Antibody swaps at a methyltransferase DNA-binding domain

A tryptophan on one of the target's helices lay where both antibody chains met the site. The target was a methylated-DNA-[protein]-cysteine S-methyltransferase DNA binding domain-containing protein from the bacterial candidate phyla, and the binder was an antibody Fv. Every structure and every verdict on binding here came from computation, not experiment.

Target sequence: MNFYAQVYKITKKIPPGKVSTYGQIASLISSPRAAIMVGWALHLTKPQDKVPWQRVINSKGMISTTCLDHPKEQQAFLLRQEKVKVNEIDGNYFIDLTKYLWWPRA

Starting antibody: VH: QVQLQESGPGLVKPSETLSLTCSVSGGFSIVLVDTWIRQPPGKGLEWVGYILYGVGAAYNPSLKSRITISVAPSKNHFSLELTSMTAADTAVYYCARLEWDSDEQTVYWGQGTLVTVSS VL: DIVMTQSPVSLPVTPGEPASISCNSSQSAIASNGENALDWYLQKPGQSPKLMIYLASDRAFGVPDRFSGSGSGTDFTLKISRVEAEDVGVYYCMQSASGRFTFGPGTRVDIK

The predicted pose of the binder on its target:
Amino acid sequence: MNFYAQVYKITKKIPPGKVSTYGQIASLISSPRAAIMVGWALHLTKPQDKVPWQRVINSKGMISTTCLDHPKEQQAFLLRQEKVKVNEIDGNYFIDLTKYLWWPRA
Amino acid sequence: QVQLQESGPGLVKPSETLSLTCSVSGGFSIVLVDTWIRQPPGKGLEWVGYILYGVGAAYNPSLKSRITISVAPSKNHFSLELTSMTAADTAVYYCARLEWDSDEQTVYWGQGTLVTVSS
Amino acid sequence: DIVMTQSPVSLPVTPGEPASISCNSSQSAIASNGENALDWYLQKPGQSPKLMIYLASDRAFGVPDRFSGSGSGTDFTLKISRVEAEDVGVYYCMQSASGRFTFGPGTRVDIK
């Protein structure tokens, strides 16, 4: 299974109301230095793929997408629909990783 | 050792479609980005696009409607089609493969192939 | 549209002395994952480009430690602590933060 298929598979395992980081997903695929490629794969998701791209944020707990098809405001909206507390400070969106970070089981 | 080689026509008539193939031999990595980059004579590098196998492609917005990039199921070659060629598309075309492993990024480049657009 | 700029355009160097090349991006090169998605390539005369630095500061395999990269956000620097004759060529920065690649215009390094 190629890396990008594994990104989508792992992202689909994130429960509603939880988040993961790009680095966590890359590490679960045994490619911890490939976190930027996780971001690129998620930028290309389409609605029919049913990949919960909104559940992936950076390691600072920040919504930081740079993708026009997956804008920060939409990510914040989708996470709030999942009952995730998304705080807005000076136009930046933050999530408390101590509360919302997913712990995948082996 | 991973090696990349571009193949395709060196001369293309205006309005026709350029079709290039990059053949890849050696090496293996689970994280691959297959990329096309061009360089007009005497000028700088310009990204054309890349493909993430099994996911999709990203294209330079200035060329987007004219580009198709695809990858063979075996991942031993990938291709570029660029439609409606003009003199502005004359360039050396490079293929490149970005690979990531657990510790580092590596980029392998083909030697480049000159494509000239003239009648 | 992301605009990349580099300075200087041309950099004549004396072997054994340091060199410094600047790169500026019109938008932040910080990718979604929080890393600086800024790479440096060297194209030696008559050759294909070669990756030198990735993620702003990580040296690619086989790149001598006289090459170092620094910077964050929009402003980046490549330094060569002691230039050697083999270091001549055109240096390009490239951002990939937006899921698209944008090259800088290049800095030509020549022995004077």

Numbering runs sequentially along each chain and follows no antibody scheme. At the start, target W40 was surrounded by heavy-chain V33 and L52 and light-chain S96 and F101. The heavy chain also covered target F3, Y4, Y8, M37 and L44, while the light chain reached target Y22, A35, I36, S64 and T66. Each round applied a pair of swaps to the running best and was judged against it.

Round 1 made heavy-chain D103N + Q105Y in CDR-H3. The aspartate had grazed target R33, and the glutamine had no consistent partner. The pair was predicted to boost binding and became the running best. The asparagine still only grazed R33, while the tyrosine just reached target M37. An aromatic ring beside methionine may have helped, but such faint contacts did not settle which swap mattered.

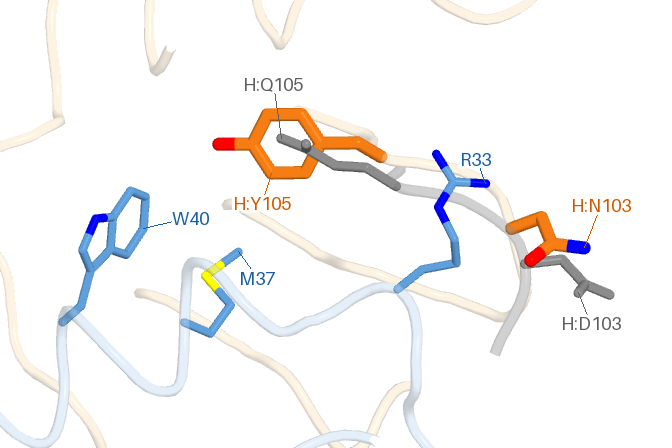
Heavy-chain D103N + Q105Y, with old side chains in gray, new ones in orange, and target R33, M37 and W40 in blue. These views use one predicted model apiece and draw its polar contacts as dashes; a bond that most other predictions lack is treated as absent in the text.

Round 2 combined heavy-chain Y53P + light-chain N33S. The CDR-H2 tyrosine had rested against target N2 and hydrogen-bonded to it through its backbone, and the CDR-L1 asparagine had lain against target Y22, A35 and I36. Predicted affinity increased, and both swaps were carried forward. Proline kept the bond and leaned on target Y4, while serine kept Y22 and A35 but released I36. Proline rings pair well with aromatics and stiffen loops, which could explain the gain, though the serine may have shared in it.

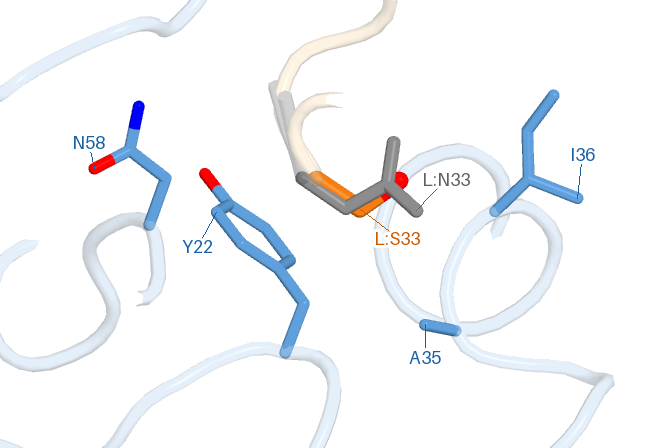
Light-chain N33S beside target Y22, A35, I36 and N58.

Round 3 put light-chain S98D + G99R into CDR-L3, where the serine had brushed target H43 and T66, and the glycine target W40 and H43. The design ranked lower and was set aside. Arginine settled against W40 and hydrogen-bonded to H43, but aspartate found no lasting partner. Heavy-chain contacts also shifted, with heavy-chain V31 ceding target F3 and M37 to its neighbor. That rearrangement may have cost more than the new bond returned.

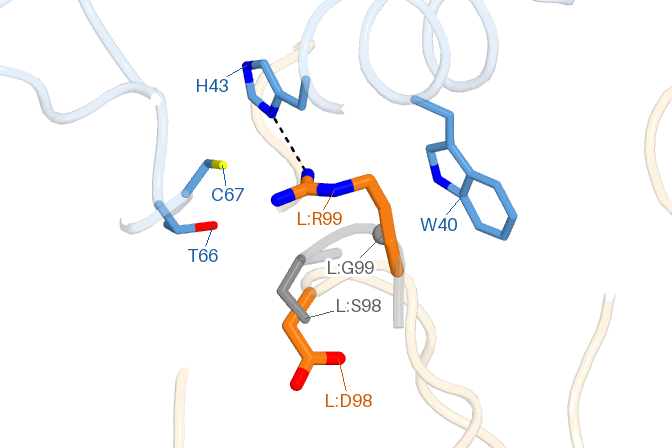
Light-chain S98D + G99R near target W40, H43 and T66.

Round 4 tried heavy-chain Y50R + P53A in CDR-H2. The tyrosine had skimmed target W40, and the proline had engaged target N2 and Y4. The pair was predicted to be deleterious. Arginine made only glancing contact with target W40 and L44, alanine kept the N2 bond but lost Y4, and heavy-chain L52 slipped off target A41. Thinner nonpolar packing was a plausible cause.

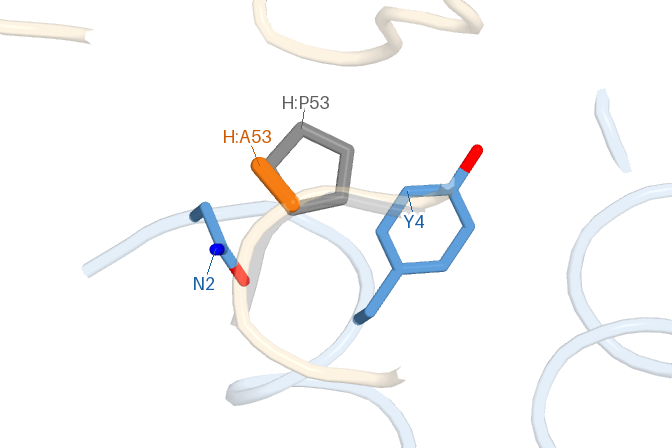
Heavy-chain P53A with target N2 and Y4.

Round 5 paired heavy-chain S102Y + light-chain E35I. The CDR-H3 serine had lightly touched target R33, and the CDR-L1 glutamate target A35 and I36. Predicted affinity decreased sharply. The antibody could not be placed reliably on the target, so there were no trustworthy contacts to explain the loss.

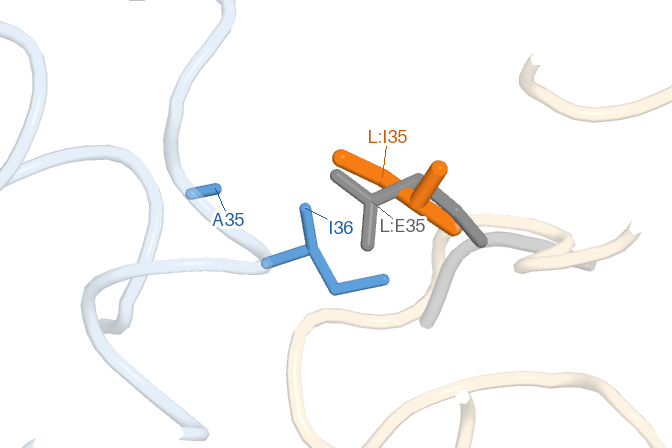
Light-chain E35I with target A35 and I36.

Round 6 introduced heavy-chain L52V + G54S in CDR-H2. The leucine had spanned target Y4, W40, A41 and L44, while the glycine sat at the edge of target N2. This design ranked far lower. Valine reached only Y4 and L44, serine made no stable contact, and heavy-chain P53 lost its bond to N2. New light-chain contacts with target I36 and T66 did not compensate. Valine was probably too short for the patch, and replacing glycine may have strained the loop.

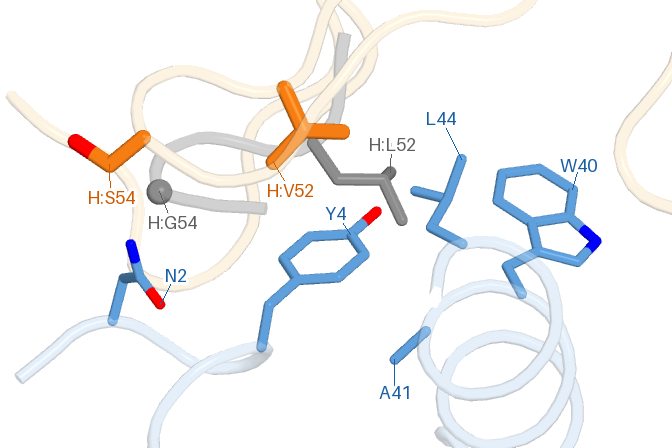
Heavy-chain L52V + G54S among target N2, Y4, W40, A41 and L44.

Round 7 tested heavy-chain N103D + light-chain S33D. The asparagine had been in marginal contact with target R33, and the serine had sat against target Y22 and A35. The swaps were predicted to diminish binding. The heavy-chain aspartate formed no salt bridge with R33, whereas the light-chain one added packing against target I36 and a hydrogen bond to its backbone. The contacts did not explain the result, although stripping water from a carboxylate can be costly.

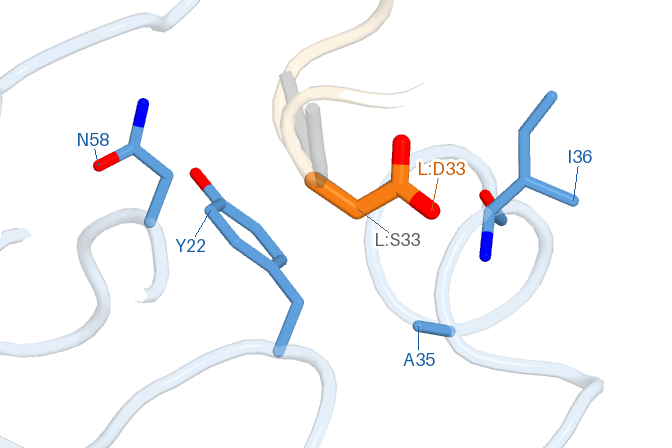
Light-chain S33D beside target Y22, A35, I36 and N58.

Round 8 made heavy-chain V31M + light-chain E35V. The CDR-H1 valine had lain on target F3 and M37, and the glutamate had grazed target A35 and I36. The combination was predicted to be severely damaging. Yet methionine kept both partners and added target S31, the new valine pressed on I36, and hydrogen bonds appeared elsewhere to target F3 and R33. These gains gave no reason for the drop. As in round 5, the light-chain glutamate had become hydrophobic, suggesting that its charge or polarity mattered, though neither round isolated it.

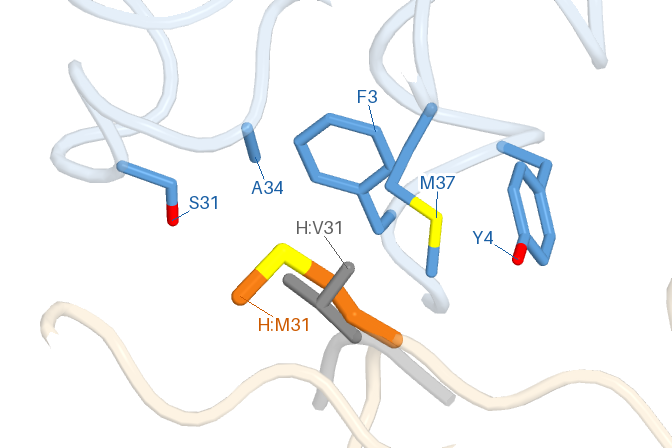
Heavy-chain V31M near target F3, S31 and M37.

Round 9 brought heavy-chain P53V + A57I to CDR-H2. The proline had held target N2 and Y4, and the alanine had just reached target L44. Predicted affinity decreased steeply. Valine lost the N2 bond and most of the Y4 contact, isoleucine gained no firmer hold on L44, and heavy-chain L52 left target A41. Despite a new light-chain bond to target T66, the two beta-branched residues seemed to have unseated the loop.

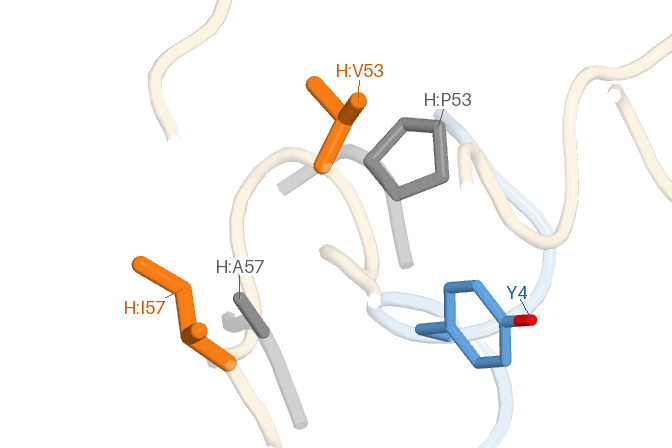
Heavy-chain P53V + A57I with target Y4.

Round 10 examined heavy-chain G56M + W100M. The CDR-H2 glycine had skimmed target L44, and the CDR-H3 tryptophan had covered target R33, A34 and M37. The result ranked lower. Heavy-chain M56 lay along target L44 and K46, and heavy-chain M100 retained the tryptophan's partners. The contacts left the decline unexplained, but losing either a broad ring or a flexible glycine could have contributed.

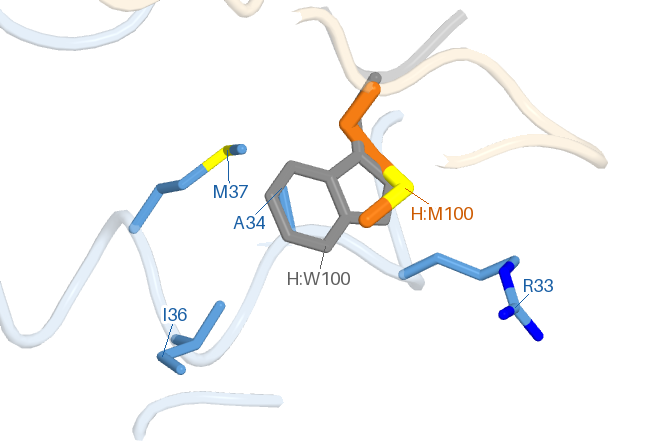
Heavy-chain W100M against target R33, A34, I36 and M37.

Round 11 joined heavy-chain Y50R + light-chain I30V. The tyrosine had brushed target W40, while the CDR-L1 isoleucine had no regular target contact. Together they were predicted to diminish binding. Arginine hovered by target W40 and L44, and valine by target T66. Heavy-chain L52 lost target A41 as in round 4, hinting that a charged neighbor disturbed this nonpolar patch.

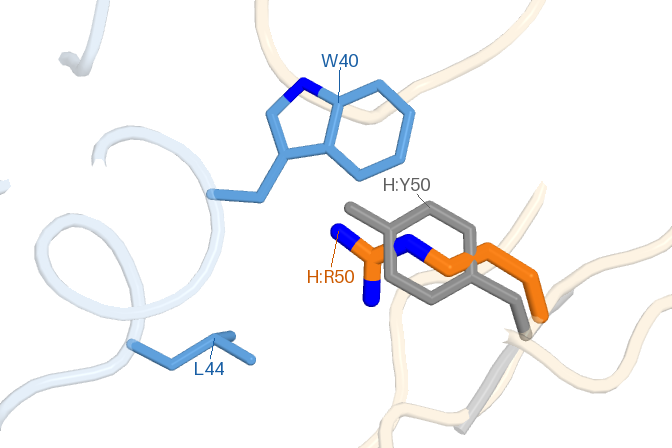
Heavy-chain Y50R beside target W40 and L44.

Round 12 applied heavy-chain L32N + L52I. The first leucine, in CDR-H1, had hydrogen-bonded through its backbone to target Y4, and the second had bridged target Y4, W40, A41 and L44. This pair was predicted to be deleterious. The Y4 bond disappeared, and isoleucine, like valine before it, missed W40 and A41. Since isoleucine matches leucine in size, reaching those residues probably depended on where the side chain branched.

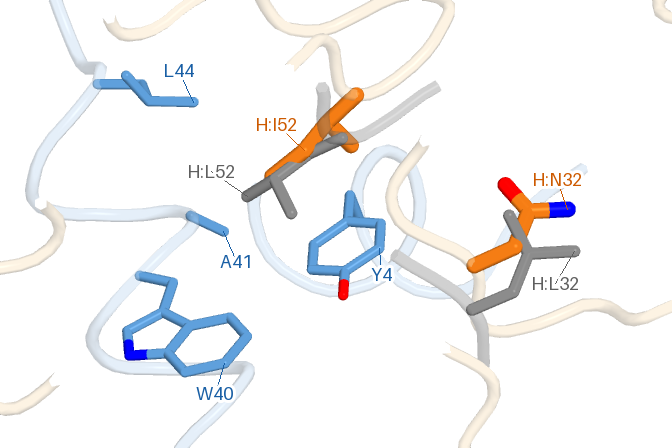
Heavy-chain L32N + L52I among target Y4, W40, A41 and L44.

Round 13 used heavy-chain P53V + V55T in CDR-H2. The proline had contacted target N2 and Y4, and the valine had nestled among target Y4, Y8 and L44. Predicted affinity decreased. The N2 bond survived this time, but heavy-chain V53 lost Y4 and the threonine lost L44, while a light-chain bond to target T66 appeared. Trading a methyl for a hydroxyl likely suited this hydrophobic surface poorly, on top of any cost of removing proline.

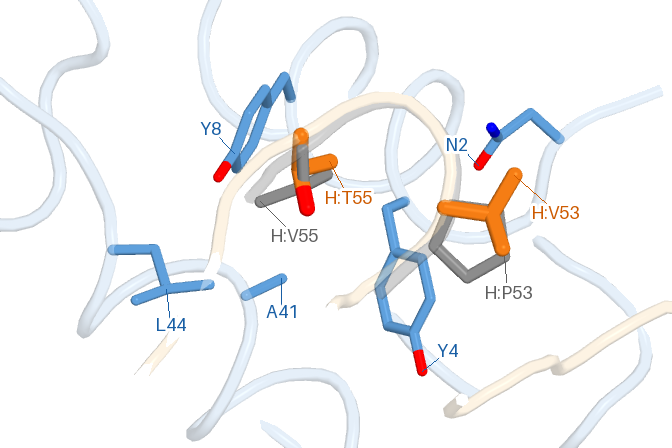
Heavy-chain P53V + V55T near target N2, Y4, Y8 and L44.

Round 14 combined heavy-chain V55I + light-chain S98T. The valine had lain against target Y4, Y8 and L44, and the serine had brushed target H43 and T66. The pair was predicted to be beneficial and became the running best. Both new residues kept their predecessors' partners, and light-chain S32 gained hydrogen bonds to the backbone of target S64 and T66. Isoleucine may have filled the patch more fully, or threonine may have steadied the light-chain loops; their contributions could not be separated.

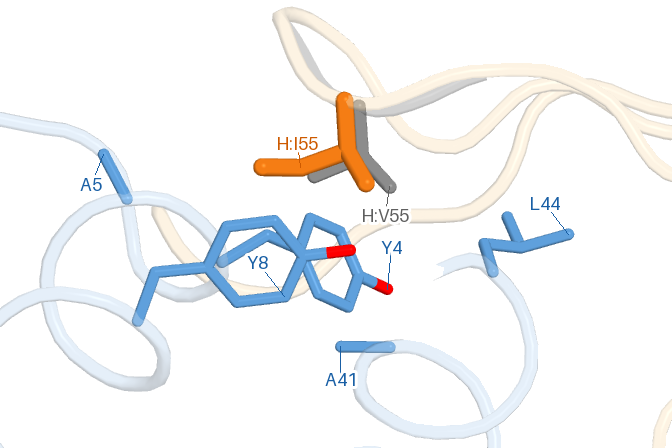
Heavy-chain V55I among target Y4, Y8 and L44.

Round 15 tried heavy-chain N103Q + light-chain G99S. The asparagine had grazed target R33, and the glycine target W40 and H43. The design ranked lower. Glutamine stayed at the fringe of R33, serine brushed only H43, and light-chain S32 lost its bond to the backbone of target S64. Taken with round 3, this suggested that CDR-L3 benefited from glycine's backbone freedom, although the glutamine could also have been responsible.

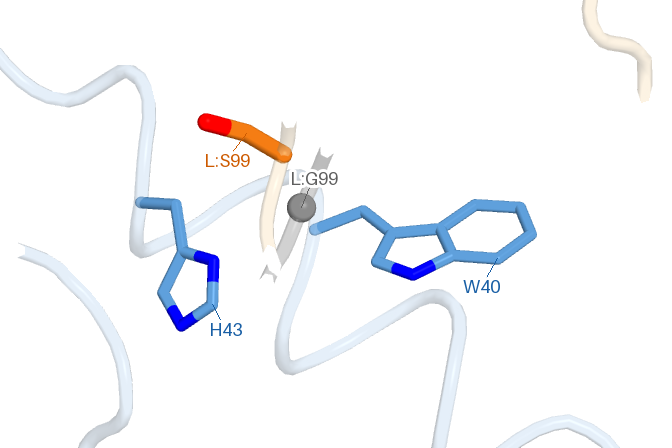
Light-chain G99S with target W40 and H43.

Round 16 made heavy-chain V31A + L32Y. The valine had rested on target F3 and M37, and the leucine's backbone had bonded to target Y4. The swaps were predicted to be roughly neutral, and the running best stayed unchanged. Alanine kept F3 but gave up M37, and tyrosine preserved the Y4 bond. Either the lost contact mattered little or the larger tyrosine offset it.

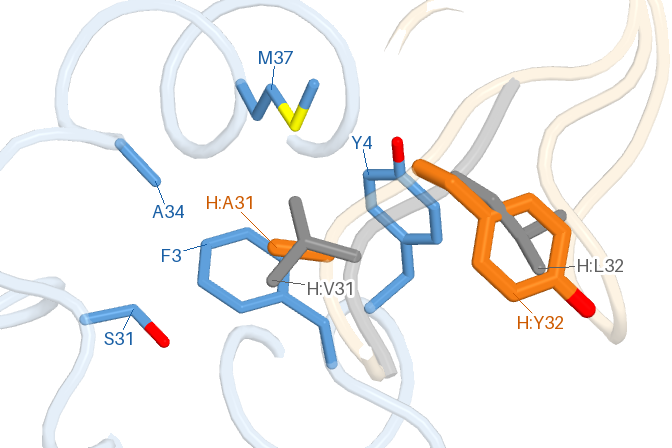
Heavy-chain V31A + L32Y near target F3, Y4 and M37.

The best design overall came from round 14 and carried heavy-chain Y53P + V55I + D103N + Q105Y with light-chain N33S + S98T. It ranked far higher than the start, and its interface was modelled with moderate confidence.

Final antibody: VH: QVQLQESGPGLVKPSETLSLTCSVSGGFSIVLVDTWIRQPPGKGLEWVGYILPGIGAAYNPSLKSRITISVAPSKNHFSLELTSMTAADTAVYYCARLEWDSNEYTVYWGQGTLVTVSS VL: DIVMTQSPVSLPVTPGEPASISCNSSQSAIASSGENALDWYLQKPGQSPKLMIYLASDRAFGVPDRFSGSGSGTDFTLKISRVEAEDVGVYYCMQSATGRFTFGPGTRVDIK

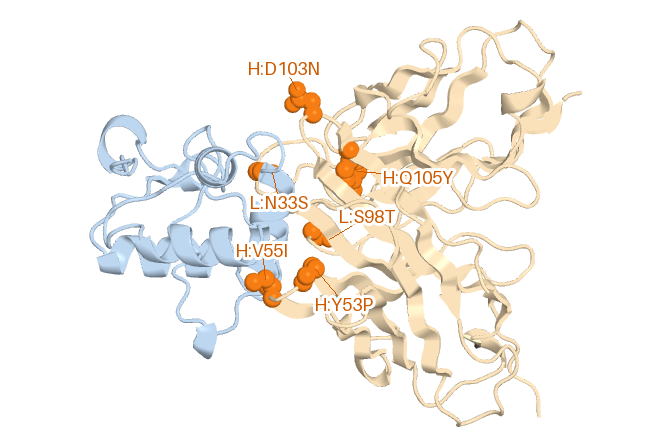
The final complex, with the target in pale blue, the antibody in pale orange, and side chains that differ from the start as orange spheres.

The predictions favored a closely fitted nonpolar CDR-H2 over target Y4, Y8, W40, A41 and L44. That meant heavy-chain L52 reaching W40 and A41, heavy-chain P53 against Y4 with its backbone bonded to target N2, and a hydrophobic heavy-chain I55. Heavy-chain V33 and light-chain S96 and F101 completed the enclosure of target W40. Aromatic heavy-chain W100 and Y105 covered target M37, and acidic light-chain D58 formed a salt bridge with target R33. Small residues suited CDR-L1, with light-chain A31 on target I36, light-chain S33 on target Y22 and A35, and light-chain S32 bonding to target S64 and T66. Heavy-chain positions 31 and 32 showed some latitude in a variant that kept the backbone bond to target Y4.

Because swaps always came in pairs, the cautions about single positions remain inferences. In the heavy chain, the predictions disfavored beta-branching at 52, alanine or valine at 53, a polar residue at 55 and arginine at 50. In the light chain, they disfavored a hydrophobic replacement for E35 and the loss of G99. Added contacts at the rim often accompanied lower predicted affinity, and the favored designs kept the packing around target Y4 and W40 intact.